# Nanobody design against a Rieske domain-containing protein

Target, a Rieske domain-containing protein from the Bacteroidota/Chlorobiota group: MSDFFHFPKKKINGTEYWEILDRDKLSEKKGVRVVLGDDFEYQIAVFLVNGKTYAVSNICPHRHQEKIFEGFIRENDKVMCPLHGWTYFLATGENTNPNQGVGSIQTFNLIELEGKIYLEKPEIKIPKWRNI

Starting nanobody binder, numbered sequentially: QVQLQESGGGLVQPGGSLRLSCSASGSISSFIFMGWYRQALGKQRELVANINIDGDTLYIDSVKGRFTISRDNAKNMVYLQMNSLKPEDTAVYFCNAFKYESPGSNYRYEYWGQGTQVTVSS

Co-folded model of the target and the binder:
Amino acid sequence: MSDFFHFPKKKINGTEYWEILDRDKLSEKKGVRVVLGDDFEYQIAVFLVNGKTYAVSNICPHRHQEKIFEGFIRENDKVMCPLHGWTYFLATGENTNPNQGVGSIQTFNLIELEGKIYLEKPEIKIPKWRNI
Amino acid sequence: QVQLQESGGGLVQPGGSLRLSCSASGSISSFIFMGWYRQALGKQRELVANINIDGDTLYIDSVKGRFTISRDNAKNMVYLQMNSLKPEDTAVYFCNAFKYESPGSNYRYEYWGQGTQVTVSS
């Protein structure tokens, strides 16, 4: 069983956060892949859009590929998977085209402190397609 | 600047067929994606089908087996063959495309056509 990597930690208002990234690694609308551990699902894509940071699973639900960080930002609030073009809201992870065969992606909370990006301690959901 | 123009929409009975065409005013060989979206009255625009630069296709579940997207780079055309049409396919259909701003760039140009109406009614 894979474990998460160890990150420098802060506790803020009772919530544990992990220091995952220097803020200067983010550019407007350019995704950054962050690997959180050994499990295939333990990776996120971080985006900076109009000064706000977002974190979503890096695994595209359509073909289960590690590609969301290469996605295209649409209308400043969505990311389009670069493989075939399914699009997800950055804030909620919802597929813009629900109930059409591809689900949503998981989202995660970020904060910025002192030039660093902190991830709220994640609980990564294992998708059902991984059962077989 | 590339312009996209749809054609081939119209009124058809359930079970009928239409072929939508999207003509580009310039070369489409560099487009990462070309695809079709639709917007029914009072609803948000939704993806229907995409085709990427390598020819790989995507279809939403509600059209799989009935619709076929294809791409002709030599003619700067993208097509949507729509068979076994249903009333729920009624919408304005839009051609969409993405092109790299430059090689290696994070930025993409996105292009939309003006749409063509498809109406499926008995």

All structures here are predicted, and the binding outcomes are computed from them, not measured.

## The CDR loops

Problem 1. What do p.Gly104Asp and p.Arg108Pro do in the binder's CDR3?

Solution. Predicted binding is improved, so this variant becomes the template, the design on which trials build. Pro108 lies against target Phe72, as arginine does, and neither residue at 104 makes a stable contact. Proline may stiffen the loop, but the contacts do not explain the gain.

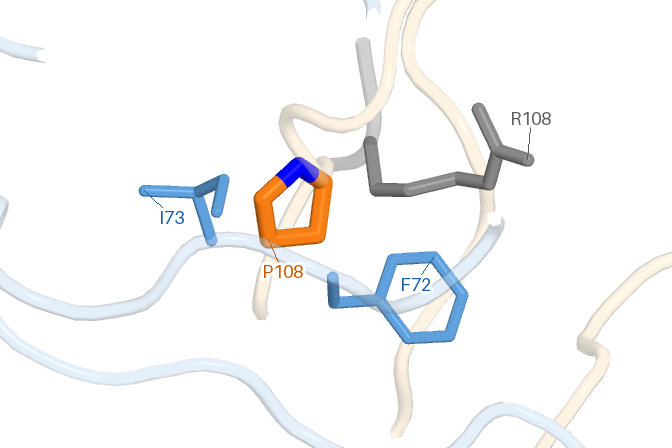
Mutation p.Arg108Pro, old side chain gray and new orange, with target Phe72 and Ile73 in blue. In every panel, a dashed line is a polar contact in that particular model; the text goes by what most predictions agree on, which may be fewer bonds.

Problem 2. How does CDR2 respond to p.Asn52Tyr and p.Leu58Asn?

Solution. The predicted effect is strongly negative, and the binder cannot be placed reliably. In the template, Asn52 hydrogen-bonds to the target's Leu83 backbone and Leu58 rests on target His84 and Trp86. Extra bulk and lost nonpolar surface could each contribute.

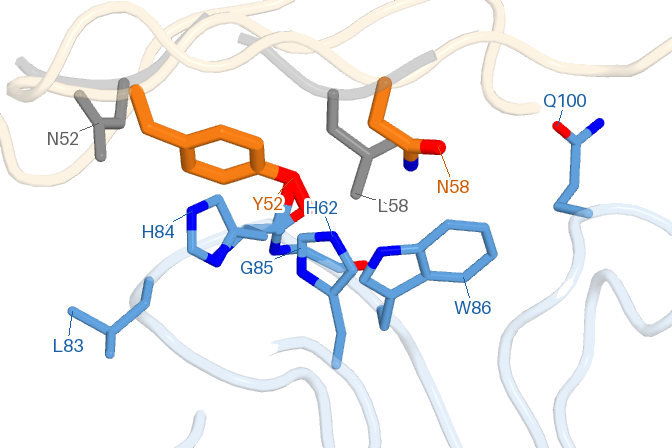
Mutations p.Asn52Tyr and p.Leu58Asn near target Leu83, His84 and Trp86.

Problem 3. What follows from p.Phe33Tyr in CDR1 with p.Asn106Gln in CDR3?

Solution. Predicted binding is reduced. Tyr33 keeps most of phenylalanine's packing and adds hydrogen bonds to the target backbone at Pro82, Leu83 and His84. Gln106 loses a faint contact with target Lys30. The new bonds may not repay the cost of burying a hydroxyl.

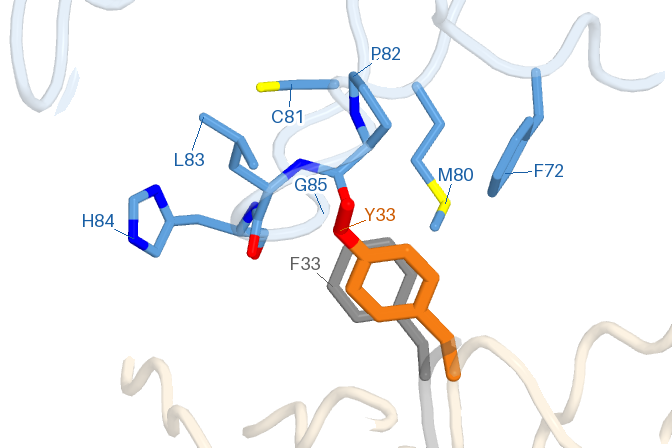
Mutation p.Phe33Tyr beside target Pro82, Leu83 and His84.

Problem 4. What if p.Phe33Asp accompanies p.Phe98Tyr in CDR3?

Solution. The pair is computed to be very unfavorable, with no dependable pose. Both template phenylalanines touch target Phe72 and Met80, a greasy patch probably ill suited to added charge or polarity.

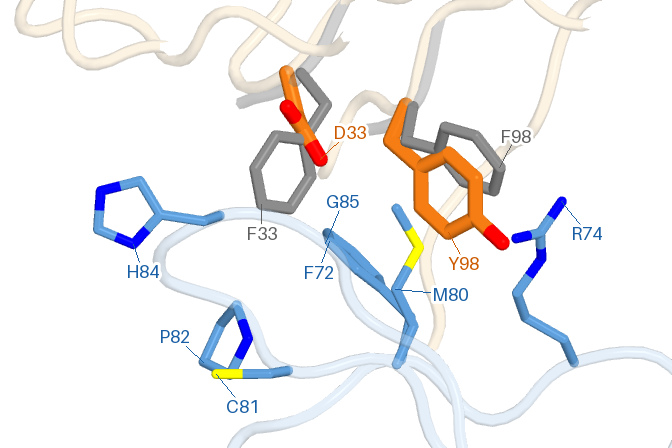
Mutations p.Phe33Asp and p.Phe98Tyr, overlaid on the template's pose, with target Phe72 and Met80.

Problem 5. How do p.Asn50Ser and p.Thr57Ile fare in CDR2?

Solution. Predicted binding is essentially unchanged, and the template stays. Ser50 preserves the hydrogen bond to the target's His84 backbone, and position 57 still only grazes that residue. Binder Leu47 and Leu58 gain packing while Phe33 loses some, perhaps an even trade.

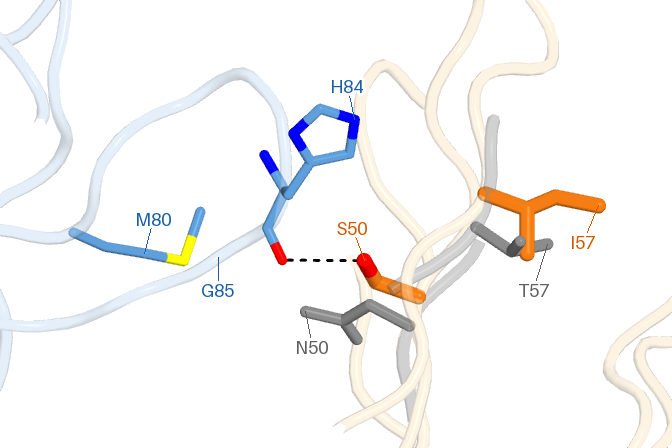
Mutations p.Asn50Ser and p.Thr57Ile near target His84.

Problem 6. What comes of p.Asn52Thr and p.Asp56Glu in the same loop?

Solution. The predicted effect is negative. The longer Glu56 turns a light touch on target His84 into a hydrogen bond, but Thr52 gives up the bond to the target's Leu83 backbone, which may matter more.

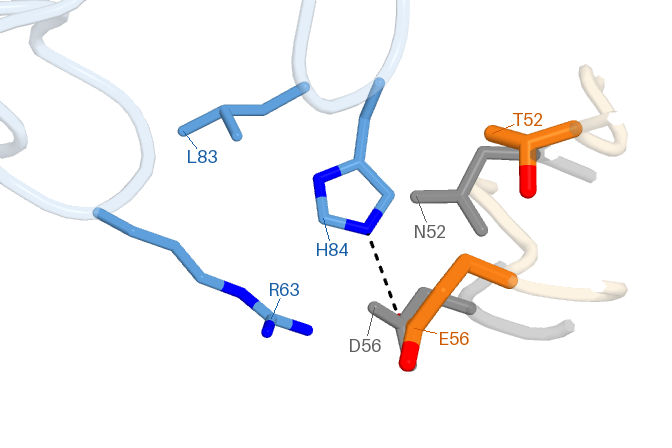
Mutations p.Asp56Glu and p.Asn52Thr beside target Leu83 and His84.

Problem 7. What do p.Ile32Phe in CDR1 and p.Tyr100Trp in CDR3 do?

Solution. They are computed to be unfavorable. Phe32 meets target Phe72 as isoleucine does, and Trp100 presses on that ring, which tyrosine only skims. These contacts leave the loss unexplained.

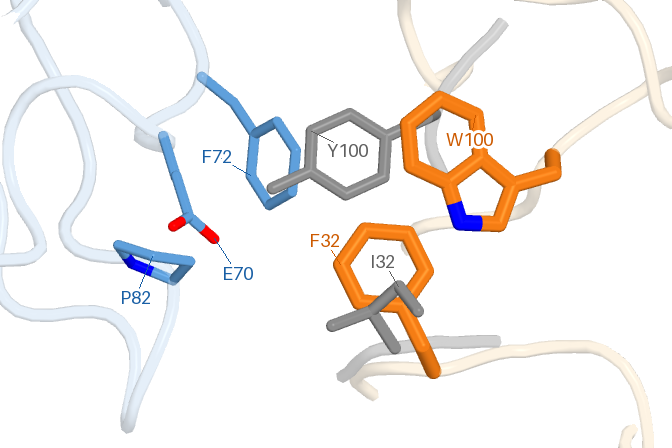
Mutations p.Ile32Phe and p.Tyr100Trp around target Phe72.

Problem 8. How does the template take p.Asn50Leu and p.Asn106Lys?

Solution. Predicted binding is greatly reduced, and no trustworthy pose emerges. Unlike asparagine or serine, leucine has no side-chain donor for the target's His84 backbone. Lys106 might also be repelled by target Lys30.

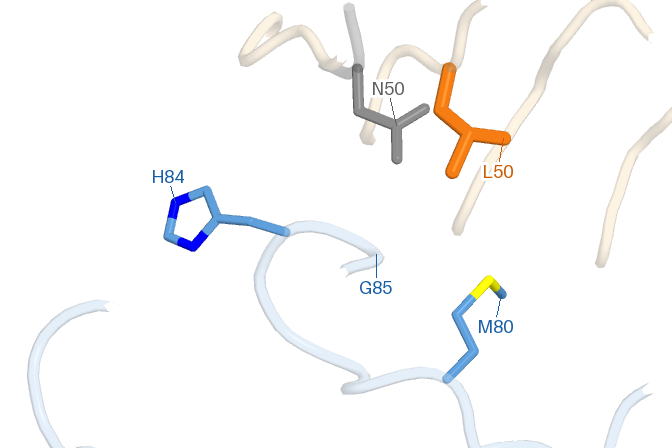
Mutation p.Asn50Leu near target Met80 and His84.

Problem 9. What happens with p.Tyr100Arg and p.Pro108Ser in CDR3?

Solution. The predicted effect is about neutral, and neither mutation is kept. Contact with target Phe72 grows at binder position 100, fades at 108 and disappears at Phe98, so the changes may cancel.

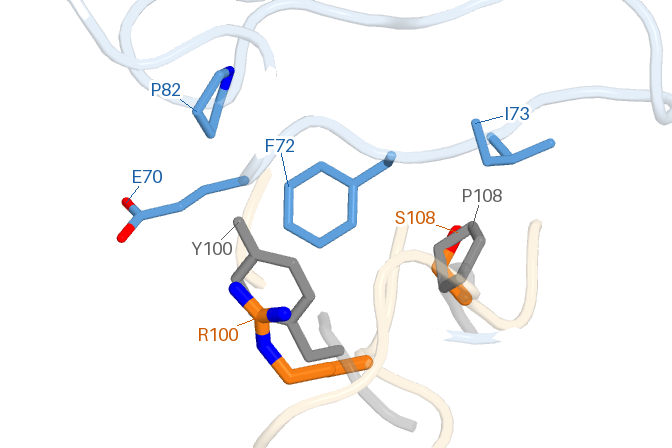
Mutations p.Tyr100Arg and p.Pro108Ser around target Phe72.

Problem 10. What about p.Asn52Trp with p.Tyr107Asn in CDR3?

Solution. This trial is computed to be unfavorable. Trp52 exchanges a hydrogen bond for packing against target Leu83 and His84. Asn107 does the reverse, leaving target Lys29 and Ile73 to bond with the Glu28 backbone. Binder Ile32 and Phe33 also lose contacts, so the cause is unclear.

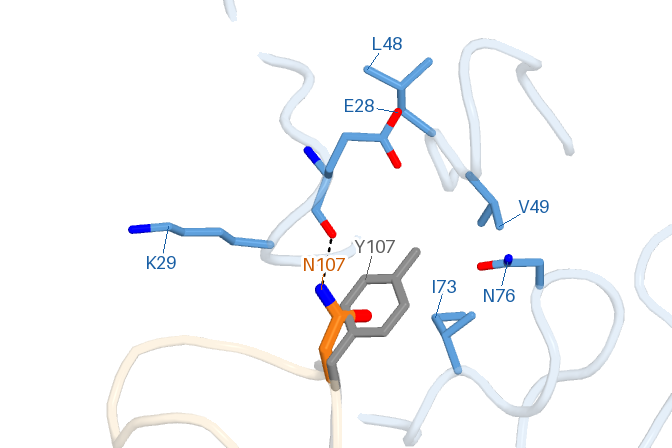
Mutation p.Tyr107Asn near target Glu28, Lys29 and Ile73.

## Around target Met80

Problem 11. What results from p.Phe33Met with p.Asn106Gln?

Solution. The predicted effect is positive, and both mutations enter the template. Met33 retains only target Met80 and His84 from phenylalanine's broad footprint, Gln106 still brushes target Lys30, and the framework loses backbone hydrogen bonds. The contacts offer no clear reason for the gain. Trial 3 shares Gln106, however, so methionine outperforms tyrosine here, possibly through its flexibility.

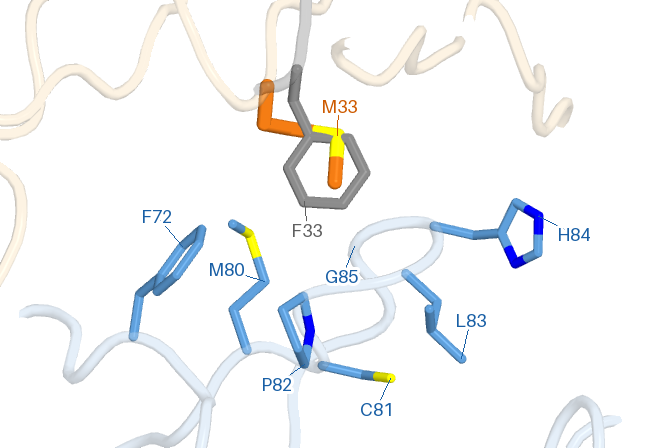
Mutation p.Phe33Met beside target Met80 and His84.

Problem 12. How do p.Phe98Arg and p.Pro108Phe affect CDR3?

Solution. Predicted binding is sharply reduced, with the pose uncertain. Template Phe98 lies against target Phe72, Arg74 and Met80, where another arginine could be repelled. Phe108 may also crowd target Phe72, which the compact proline contacts.

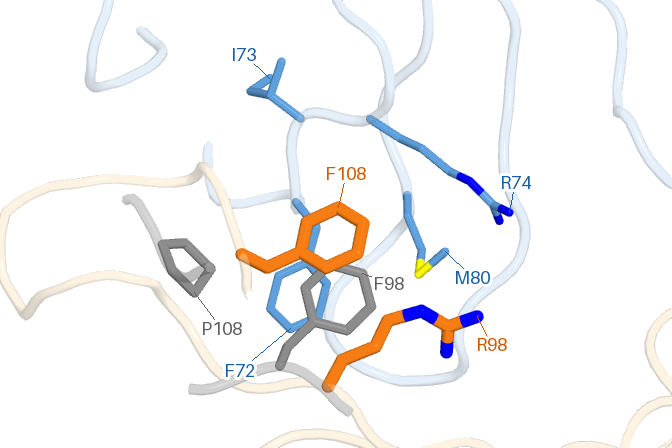
Mutations p.Phe98Arg and p.Pro108Phe near target Phe72 and Arg74.

Problem 13. What does p.Leu58Gly do alongside p.Phe98Tyr?

Solution. The predicted effect is strongly negative. Glycine removes the side chain that covers target His84 and Trp86. Tyr98 keeps target Met80 and hydrogen-bonds to Arg74, but no longer packs against Arg74 or Phe72. Lost packing at either site could be responsible.

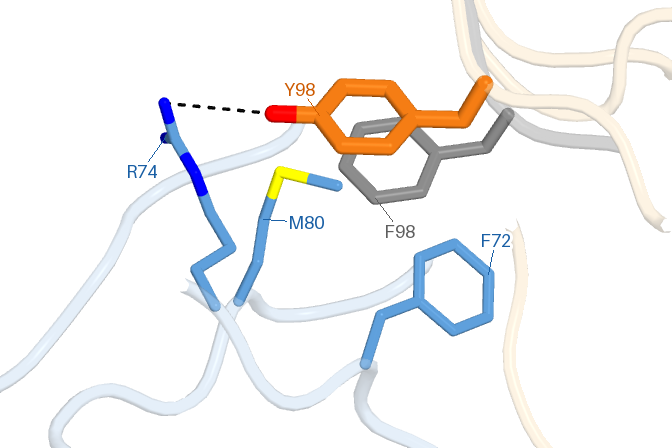
Mutation p.Phe98Tyr with target Phe72, Arg74 and Met80.

## CDR3 and target Lys29, Phe72 and Arg74

Problem 14. What if p.Tyr100Arg is paired with the reversion p.Gln106Asn?

Solution. Predicted binding is improved, and the template takes both. Arg100 reaches target Phe72, where tyrosine has no lasting contact. Asn106 replaces a glancing touch with a network: its backbone pairs with those of target Lys29 and Ile73, and its side chain bonds to the backbones of Gly31, Phe69 and Gly71. Earlier templates with Asn106 lack this network, so it probably depends on the surrounding residues.

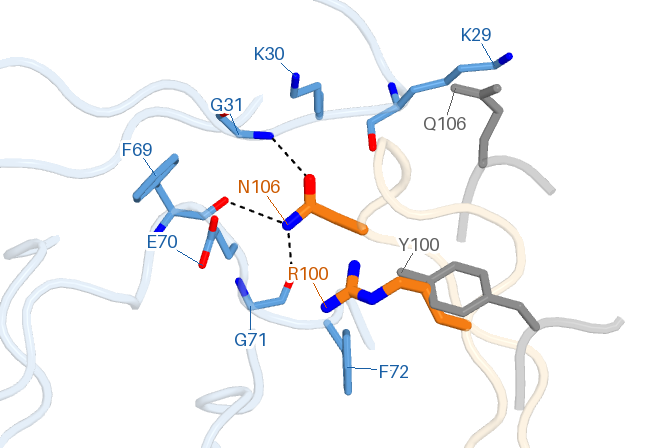
Mutations p.Gln106Asn and p.Tyr100Arg, the old binder overlaid on the new pose, with target Lys29, Gly71 and Phe72.

Problem 15. How do p.Phe98Leu and p.Arg100Trp fare?

Solution. They are computed to be highly unfavorable. Leu98 keeps target Met80 but trades Arg74 for Phe72, while Trp100 hardly reaches target Phe72. Both mutations remove an arginine–aromatic pairing, which may explain the drop.

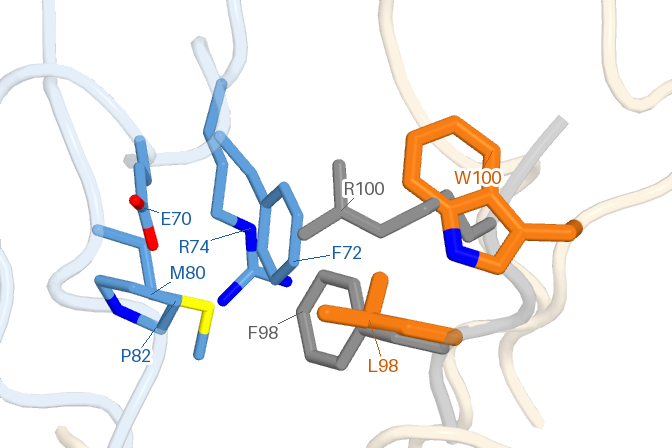
Mutations p.Phe98Leu and p.Arg100Trp near target Phe72 and Arg74.

Problem 16. What follows from p.Arg100Ser and p.Asn106Lys?

Solution. Predicted binding is greatly reduced, and the binder shifts. Ser100 loses target Phe72, and Lys106 forfeits the hydrogen-bond network, merely grazing target Ser27 and Lys30. Serine is plausibly too short, and lysine too long and positive.

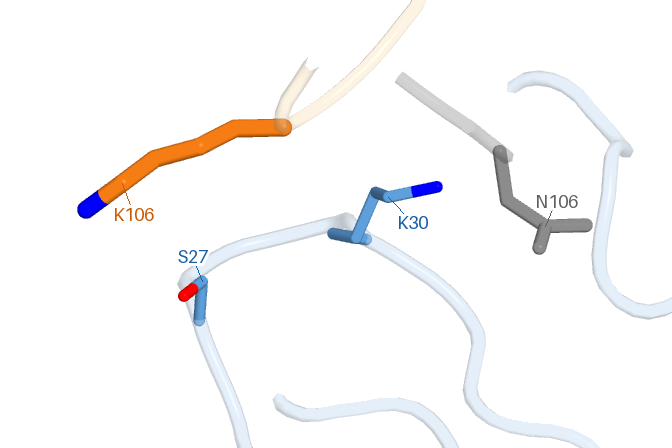
Mutation p.Asn106Lys, the old binder overlaid on the new pose, with target Ser27 and Lys30.

Problem 17. What do p.Met33Leu and p.Asn106Leu change?

Solution. The predicted effect is negative. Leu33 keeps target His84 and adds Met80. Leu106 preserves the backbone pairing and gains packing, including against target Phe47, but cannot make asparagine's side-chain hydrogen bonds, a likely cost.

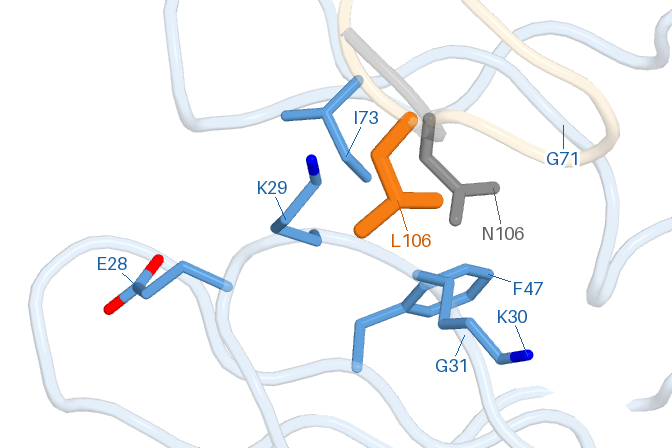
Mutation p.Asn106Leu among target Lys29, Phe47 and Ile73.

Problem 18. What comes of p.Thr57Ile with p.Glu110His in CDR3?

Solution. The pair is computed to be very unfavorable and yields no reliable pose. Histidine removes the negative charge that forms a salt bridge with target Arg74. Since Ile57 appears tolerated in trial 5, this is the likelier cause.

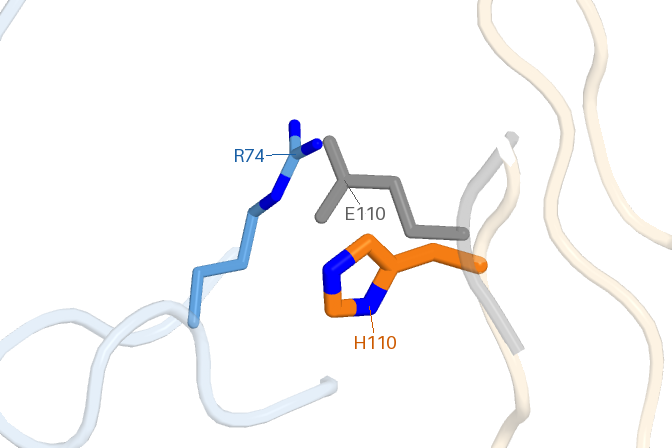
Mutation p.Glu110His beside target Arg74.

## The whole interface

The best design, from trial 14: QVQLQESGGGLVQPGGSLRLSCSASGSISSFIMMGWYRQALGKQRELVANINIDGDTLYIDSVKGRFTISRDNAKNMVYLQMNSLKPEDTAVYFCNAFKRESPDSNYPYEYWGQGTQVTVSS

It carries p.Phe33Met, p.Tyr100Arg, p.Gly104Asp and p.Arg108Pro. Predicted binding is greatly improved over the start, and the interface is modelled with confidence.

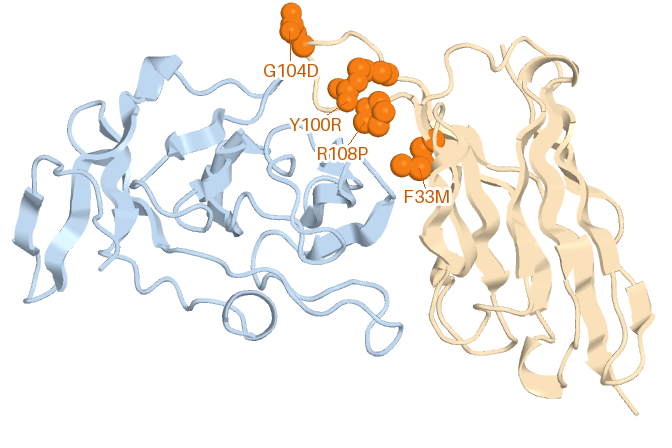
The final complex, target pale blue and binder pale orange, with side chains that differ from the start as orange spheres.

In CDR3, the predictions favor aromatic Phe98 and acidic Glu110 at target Arg74, with Arg100 and Pro108 against target Phe72. They favor the short amide of Asn106 for bonding to the target backbone, flanked by Tyr107 on target Lys29 and Ile73 and by Asp104, which here forms a salt bridge with target Lys30.

Around target His84, they favor flexible Met33, a small hydrogen-bond donor at 50, Asn52 and nonpolar Leu58. Framework Tyr37, Leu47 and Ile60 to Ser62 also make contacts but are untested.

Because mutations come in pairs, single-position lessons remain inferences. With that caution, the predictions favor avoiding lysine at 106, bulky residues at 50 and 52, polar groups at 33, and the loss of Leu58, Phe98 or Glu110.